The binder covers a surface made of exposed loops and a neighbouring helical stretch on a tail fiber assembly protein from Pseudomonas. The loops offer acidic side chains and backbone groups for hydrogen bonding, while the helical part offers mostly nonpolar ones. Every structure and outcome here is a computational prediction, and none comes from an assay.

Target sequence: MFDPQMKYYRDEPWDGLAMIHAFKADGAQDEHIGKSLVPMTEAEVEDYYRRTLTLDPLGVAQAEILRLRGLADSAIAPLQDAVDLDDAREAEAARLKTWKRYRVALNRLPEQPGYPTEIDWPALPS

The binder is an antibody Fv, starting from: VH: QVQLQQSGAELVKPGASVKISCKASGYLFFYADMNWVKQRPGKGLEWIGQIWPLTGGTNYNGKFKGKATLTADKSSSTAYMQFSSLTSEDSAVYFCAREFKGYIFERTYWGQGTTLTVSS VL: DIQMTQTTSSLSASLGDRVSISCRASQDIDKDLNWYQQKPDGTVKLLIHYSDFLESGVPSRFSGSGFGTDYSLTITNLEQEDIATYFCQQDFDKPYTFGAGTKLEIK

The two are predicted to dock like this:
Amino acid sequence: MFDPQMKYYRDEPWDGLAMIHAFKADGAQDEHIGKSLVPMTEAEVEDYYRRTLTLDPLGVAQAEILRLRGLADSAIAPLQDAVDLDDAREAEAARLKTWKRYRVALNRLPEQPGYPTEIDWPALPS
Amino acid sequence: QVQLQQSGAELVKPGASVKISCKASGYLFFYADMNWVKQRPGKGLEWIGQIWPLTGGTNYNGKFKGKATLTADKSSSTAYMQFSSLTSEDSAVYFCAREFKGYIFERTYWGQGTTLTVSS
Amino acid sequence: DIQMTQTTSSLSASLGDRVSISCRASQDIDKDLNWYQQKPDGTVKLLIHYSDFLESGVPSRFSGSGFGTDYSLTITNLEQEDIATYFCQQDFDKPYTFGAGTKLEIK
């Protein structure tokens, strides 16, 4: 799905099917954009997603859930350690709760009426 | 855990074709690009190209265009690399490797390698 | 294509030593550089990505540094299991390219 907070690039040459690349639109990641990459318009990105992500919507959804679950688990582990040792700062305890709510939301995505083709993704905690 | 199991060693004659397989464990097969790498004995590594198994989309190193063909079979979670018109310069160990480029949370996994020997 | 140069093809060192392996890119690759270890049995493992991020399960005696065109892998307190060939690889731009490797031997 096109995200207006992202900007998108393709390889050159490109067969229309190879994976495209997304970077933060605010310029924070501009130094990581390979020189051979070619920018894509919103219409091009929407056409690409329509052609590709519909090929196996369940597999795509499951893979993304697994990726996001991994992010959550990695963020939770050190925060949980601090709480378990009675050494957590108030901000760390709050952040832990936020990440745990996120992980619960991920686990419940298959219960959404639109799953797996139309998914209301929870916002990634900061 | 991702595991990449490659097909066994091949001994072939010049001019032949060969198809090397790389079977991935789990549904993560659609999640990331599968890369292929050539290593000649005692030499460095060369990136051949990559395929995204979901779409069949590919990127090739120009040095290997027309020599290697990358495919994937989603139903068996297997990626393939086929060579044609083999010469002795194609004798090497070939690796499949999941995604080289990823942000902080991804790991690159390599298959065990497949030895190809092209001899008359 | 971006050329990756490892000028040292082999190193000999003693157990417990500190060694550094150099890698130079033919252009600025903005820390998009990975380090791989290939053991004598042929198995390959990612050690470090993005110049200095240590992969999970890799001992902390491995470290990476560098920016621009000049990068290094440092191994401290060398152990017998560190006998391997070490490759740098850029993933800034396609085609992805590797250094020729540096073989580490322990006396």

H: and L: mark the binder's heavy and light chains, and unprefixed residues are the target's. Numbering runs sequentially along each chain rather than by antibody convention. Each step edits the reference, the best design so far.

## Step 1: H:Thr55 and L:Asp93

Is the variant with H:Thr55 to Tyr and L:Asp93 to Met predicted to bind less or more avidly than the reference?

Result: Far less avidly.

In CDR-H2, H:Thr55 hydrogen-bonds to the Leu17 backbone and nestles against Leu17, Thr52 and Leu55. In CDR-L3, L:Asp93 lies against Gly34 and Ser36, hydrogen-bonding to Ser36 and to the backbone of Lys35 and Ser36. The variant has no reliable placement. Tyrosine may be too large and methionine is a poor hydrogen-bond partner, so either could be responsible.

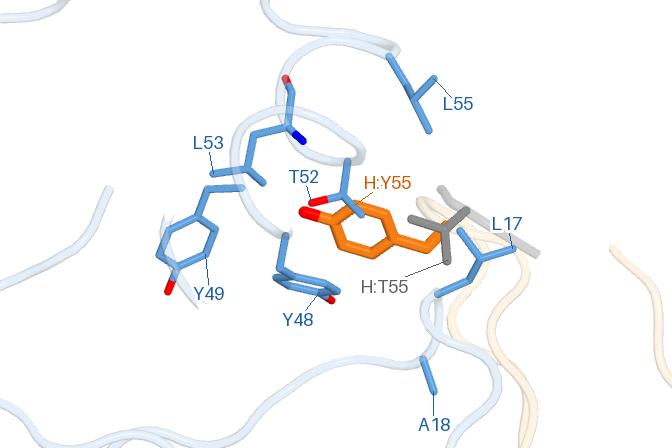
H:Thr55 to Tyr, laid onto the earlier pose near Leu17, Thr52 and Leu55, with the old side chain gray, the new one orange and target residues blue. Only one of the repeated predictions is pictured each time, with dashes for its possible hydrogen bonds; the text counts only contacts that most of the models share.

## Step 2: H:Phe105

Does H:Phe105 to Trp compromise predicted recognition of the target?

Result: No, recognition is essentially unaffected.

This CDR-H3 phenylalanine has no consistent contact, and the larger tryptophan only grazes Leu66 and Arg67. Elsewhere, L:Asp30 settles against His32. The ring presumably buries too little surface to matter, and the reference stays.

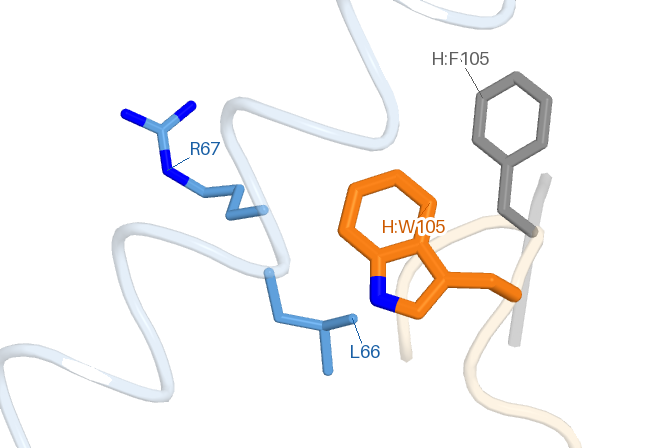
H:Phe105 to Trp near Leu66 and Arg67, with the old binder laid onto the new pose.

## Step 3: H:Tyr27

Would the H:Tyr27 to Arg variant be expected to bind less well than the reference?

Result: No, about as well.

The CDR-H1 tyrosine merely brushes Leu66, whereas arginine forms a salt bridge with Asp56. An exposed ion pair often gains little more than it costs in displaced water, which may be why nothing improves. The edit is not kept.

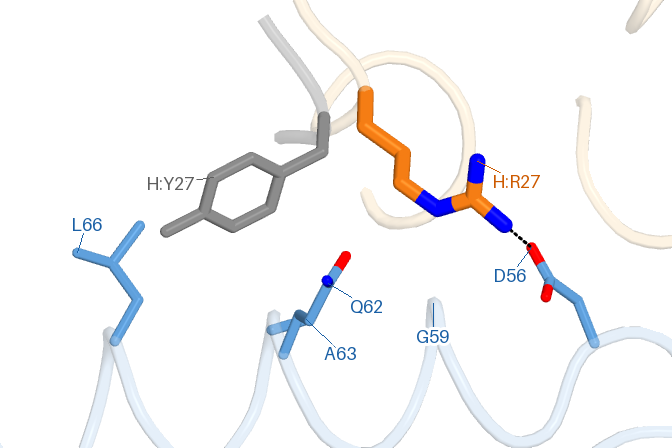
H:Tyr27 to Arg, with Asp56 and Leu66.

## Step 4: H:Tyr31

With H:Tyr31 to Asp, is modelled binding less or more avid?

Result: Far less avid.

This CDR-H1 tyrosine rests on Ala63 in the helical stretch. With aspartate, no dependable pose emerges. A likely reason is that a charged group gives up water and gets nothing back from a nonpolar patch.

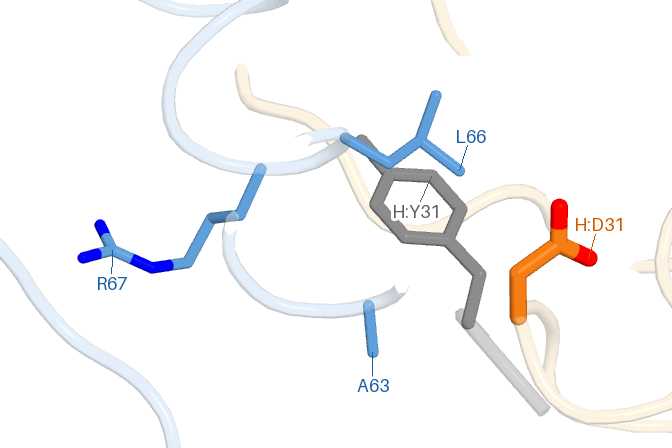
H:Tyr31 to Asp, with Ala63, Leu66 and Arg67.

## Step 5: H:Thr58 and L:Asp93

Do H:Thr58 to Val and L:Asp93 to Thr compromise predicted recognition?

Result: Yes, severely.

In CDR-H2, H:Thr58 hydrogen-bonds to Asp15 through both backbone and side chain. Valine has a similar shape but no hydroxyl, and keeps only the backbone bond. L:Thr93 still bonds to Ser36 but loses the hold on the target's backbone. Packing also fades between H:Asn59 and Asp11, and between L:Asp30 and the like-charged Glu31. Both edits remove hydrogen bonds, so the blame cannot be divided.

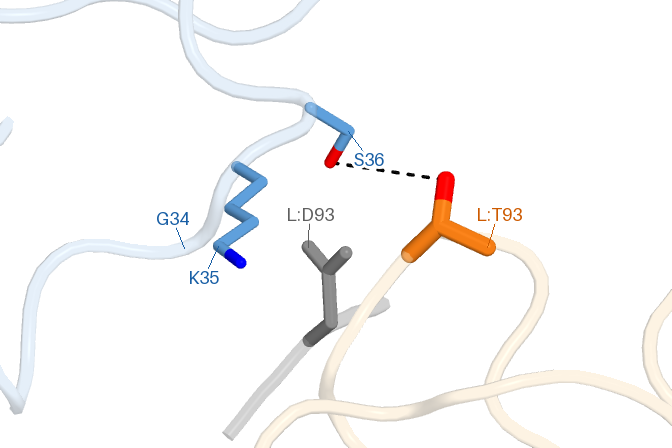
L:Asp93 to Thr, with Gly34, Lys35 and Ser36.

## Step 6: H:Asn59

Would the H:Asn59 to Arg variant be expected to bind less well?

Result: Yes, much less well.

This CDR-H2 asparagine sits against Asp11 and hydrogen-bonds to it. Arginine might seem a natural partner for an acid, yet the variant cannot be placed with confidence. It may be too long, or crowd L:Lys94, which already pairs with Asp11.

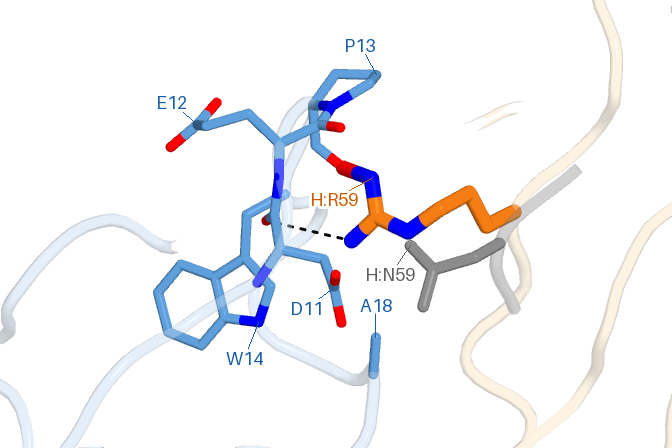
H:Asn59 to Arg, with Asp11, Glu12 and Pro13.

## Step 7: H:Phe105 and L:Asp93

Do H:Phe105 to Met and L:Asp93 to Ser make predicted binding less or more avid?

Result: Less avid.

Methionine, like phenylalanine, finds no lasting contact. L:Ser93 only skims Ser36, without the aspartate's hydrogen bonds. L:Lys94 gains packing on Asp11 as H:Asn59 loses it, and L:Asp30 loses its bond to His32. The contacts point toward the serine, though it is not tested alone.

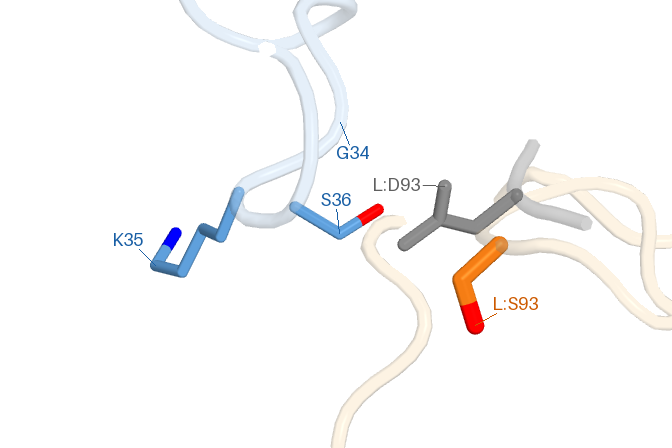
L:Asp93 to Ser, with Gly34, Lys35 and Ser36.

## Step 8: H:Ala32 and L:Asp93

Do H:Ala32 to Val and L:Asp93 to Tyr compromise modelled recognition?

Result: Yes, recognition is compromised.

Alanine and valine at this CDR-H1 position both just reach Met19. L:Tyr93 leans on Ser36 but makes none of the old hydrogen bonds. H:Asn59 lets go of Asp11, while H:Trp52 gains packing on Tyr48 and L:Lys94 on Asp11. The added packing apparently cannot replace the lost polar contacts.

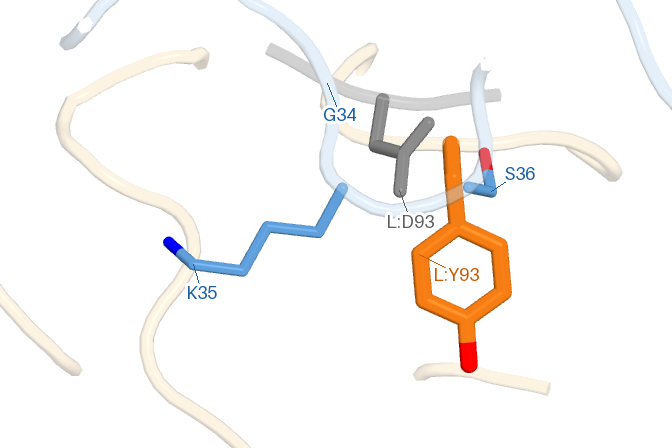
L:Asp93 to Tyr, with Gly34, Lys35 and Ser36.

## Step 9: H:Gly56

Would the H:Gly56 to Tyr variant be expected to bind less well than the reference?

Result: Yes, much less well.

Both residues only brush Asp15, and H:Phe30 even gains contact with Gly59, so the contacts do not explain the drop. Glycine permits backbone angles that other residues resist, and CDR-H2 may need them here.

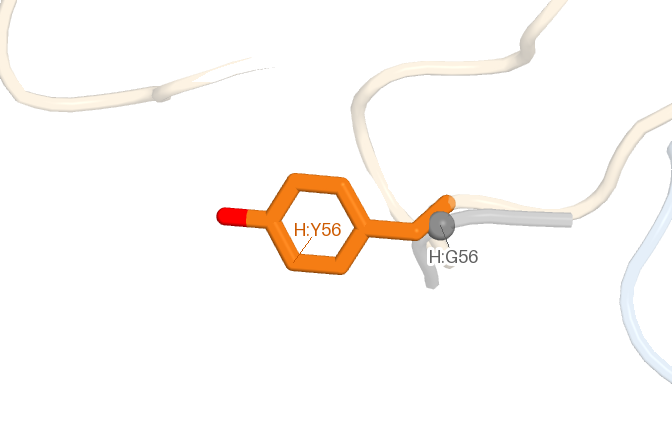
H:Gly56 to Tyr, with no target residue close enough to be drawn.

## Step 10: H:Asp33 and H:Thr58

Is the variant with H:Asp33 to Leu and H:Thr58 to Leu predicted to bind less or more avidly?

Result: Far less avidly.

H:Asp33, in CDR-H1, has only a glancing contact with Met19, while H:Thr58 bonds to Asp15. No trustworthy pose remains. As in step 5, the threonine hydroxyl is gone, which is suggestive, but again a second edit could contribute.

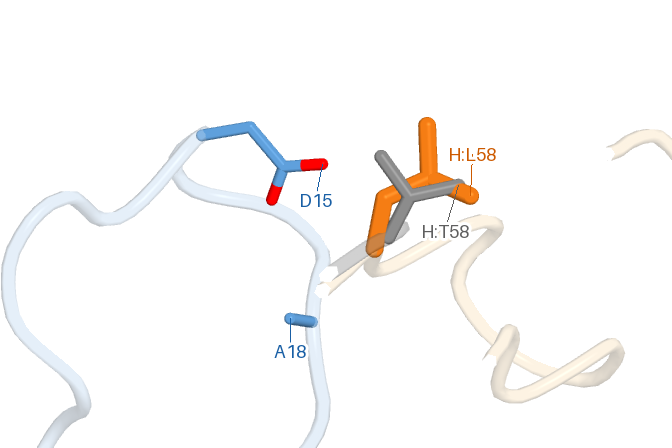
H:Thr58 to Leu, laid onto the earlier pose near Asp15 and Ala18.

## Step 11: L:Phe92

Does L:Phe92 to Leu compromise predicted recognition?

Result: No, recognition improves.

The CDR-L3 phenylalanine lies on Ile33 and Gly34, whereas leucine lies on His32 and Gly34. New packing also joins L:Asp30 to His32, H:Phe30 to Gly59 and H:Tyr31 to Leu66. A smaller, still nonpolar side chain may let both chains seat more closely. This variant becomes the reference.

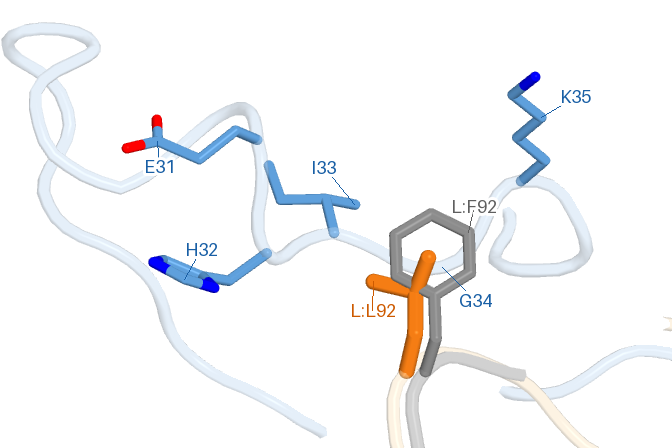
L:Phe92 to Leu, with His32, Ile33 and Gly34.

## Step 12: H:Tyr31 and H:Tyr103

Would the variant with H:Tyr31 to Ala and H:Tyr103 to Asn be expected to bind less well than the reference?

Result: No, it is predicted to bind better.

H:Ala31 keeps the contact with Ala63 but gives up Leu66. In CDR-H3, H:Tyr103 rests on Arg67, while asparagine has no regular partner. Lost contacts do not explain a gain, though shedding bulky rings may ease the fit against the helix. Neither edit earns the credit alone, and both pass into the new reference.

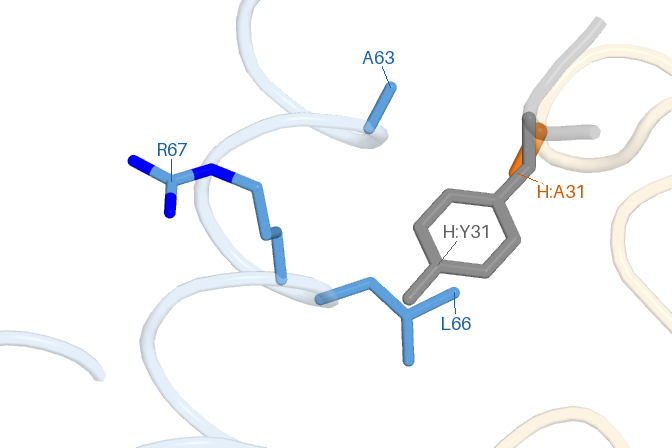
H:Tyr31 to Ala, with Ala63, Leu66 and Arg67.

## Step 13: L:Asp32 and L:Lys94

Do L:Asp32 to Phe and L:Lys94 to Tyr make modelled binding less or more avid?

Result: Far less avid.

L:Asp32, in CDR-L1, hydrogen-bonds to the target's His32, and L:Lys94, in CDR-L3, forms a salt bridge with Asp11. The variant finds no convincing placement. Phenylalanine cannot make that hydrogen bond and tyrosine lacks the positive charge, so either loss could matter.

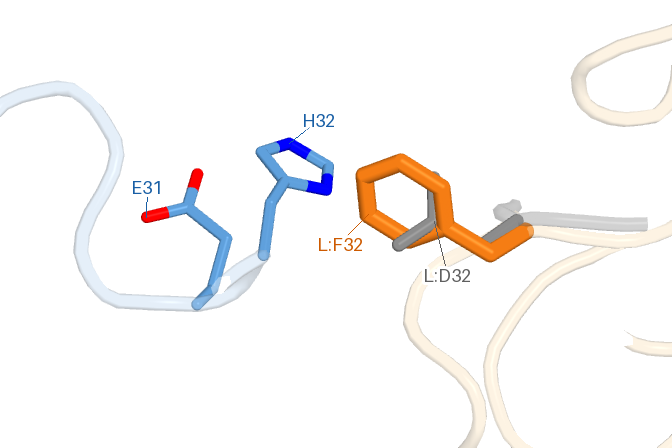
L:Asp32 to Phe, laid onto the earlier pose near Glu31 and His32.

## Step 14: H:Ala31

Does H:Ala31 to Arg compromise predicted recognition?

Result: Yes, severely.

Alanine sits on Ala63, and with arginine the pose becomes uncertain. Size alone is an unlikely cause, since tyrosine is accommodated and small aspartate is not. The patch seems to disfavor charge of either sign.

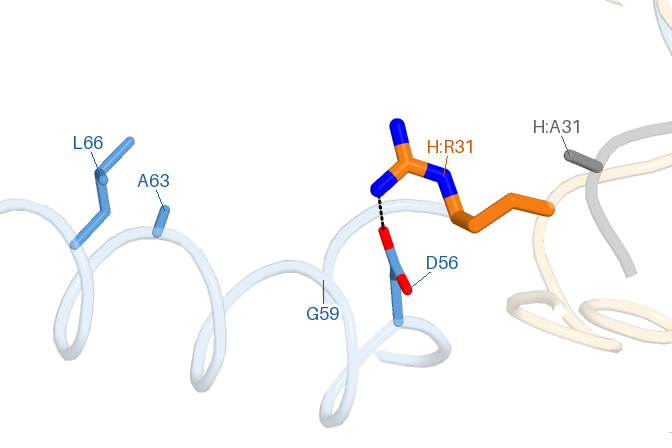
H:Ala31 to Arg, with Gly59, Ala63 and Leu66.

## Step 15: H:Gly57 and L:Asp93

Would the variant with H:Gly57 to Ala and L:Asp93 to Ser be expected to bind less well?

Result: Yes, much less well.

H:Gly57, in CDR-H2, lightly touches Asp15, Leu17 and Ala18, and L:Asp93 holds the Gly34 to Ser36 loop. The variant has no secure pose. Serine lacks the aspartate's bonds in step 7, and an added methyl may also disturb CDR-H2, but the effects cannot be separated.

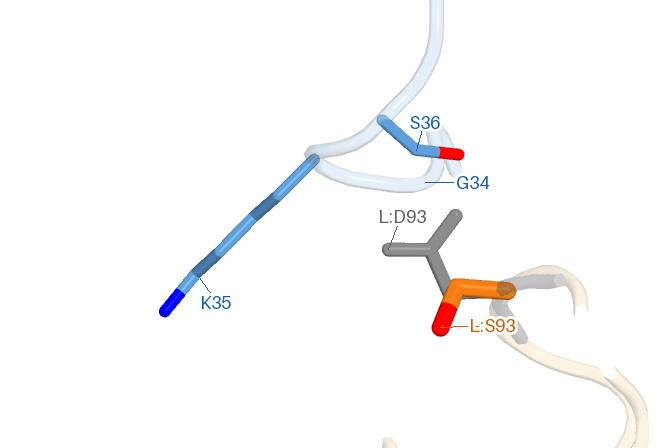
L:Asp93 to Ser, laid onto the earlier pose near Gly34, Lys35 and Ser36.

## What this target wants

The best design comes from step 12 and carries L:Phe92 to Leu, H:Tyr31 to Ala and H:Tyr103 to Asn. It is predicted to bind better than the start, with moderate confidence in its interface.

Final sequence: VH: QVQLQQSGAELVKPGASVKISCKASGYLFFAADMNWVKQRPGKGLEWIGQIWPLTGGTNYNGKFKGKATLTADKSSSTAYMQFSSLTSEDSAVYFCAREFKGNIFERTYWGQGTTLTVSS VL: DIQMTQTTSSLSASLGDRVSISCRASQDIDKDLNWYQQKPDGTVKLLIHYSDFLESGVPSRFSGSGFGTDYSLTITNLEQEDIATYFCQQDLDKPYTFGAGTKLEIK

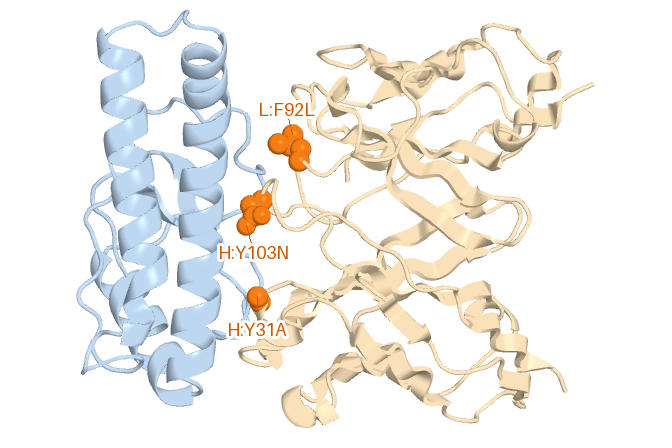
The whole final complex, with the target pale blue, the binder pale orange and side chains that differ from the start as orange spheres.

On the target's loops, the predictions favor keeping the polar partners: H:Thr55 for the Leu17 backbone, H:Thr58 for Asp15, H:Asn59 and L:Lys94 for Asp11, L:Asp32 for His32, and L:Asp93 for Lys35 and Ser36. Of these, only H:Asn59 is edited alone, but every variant replacing any of them fares worse. Beside His32, leucine is favored over phenylalanine at L:92.

Toward the helical stretch, they favor an uncharged residue at H:31, with alanine in the best design. In that model H:Phe30 covers Gly59 and Gln62, H:Leu54 meets Val60, and H:Phe105 now rests on Gly70, Leu71 and Ser74. H:Trp52 on Met19 and a salt bridge from framework H:Lys74 to Asp56 add further contact, though no edit tests these two.

The predictions argue against charge facing Ala63, arginine at H:59, tyrosine in place of H:Gly56 and, less certainly, alanine in place of H:Gly57. They also give no reason to trade the loop hydrogen bonds for extra bulk.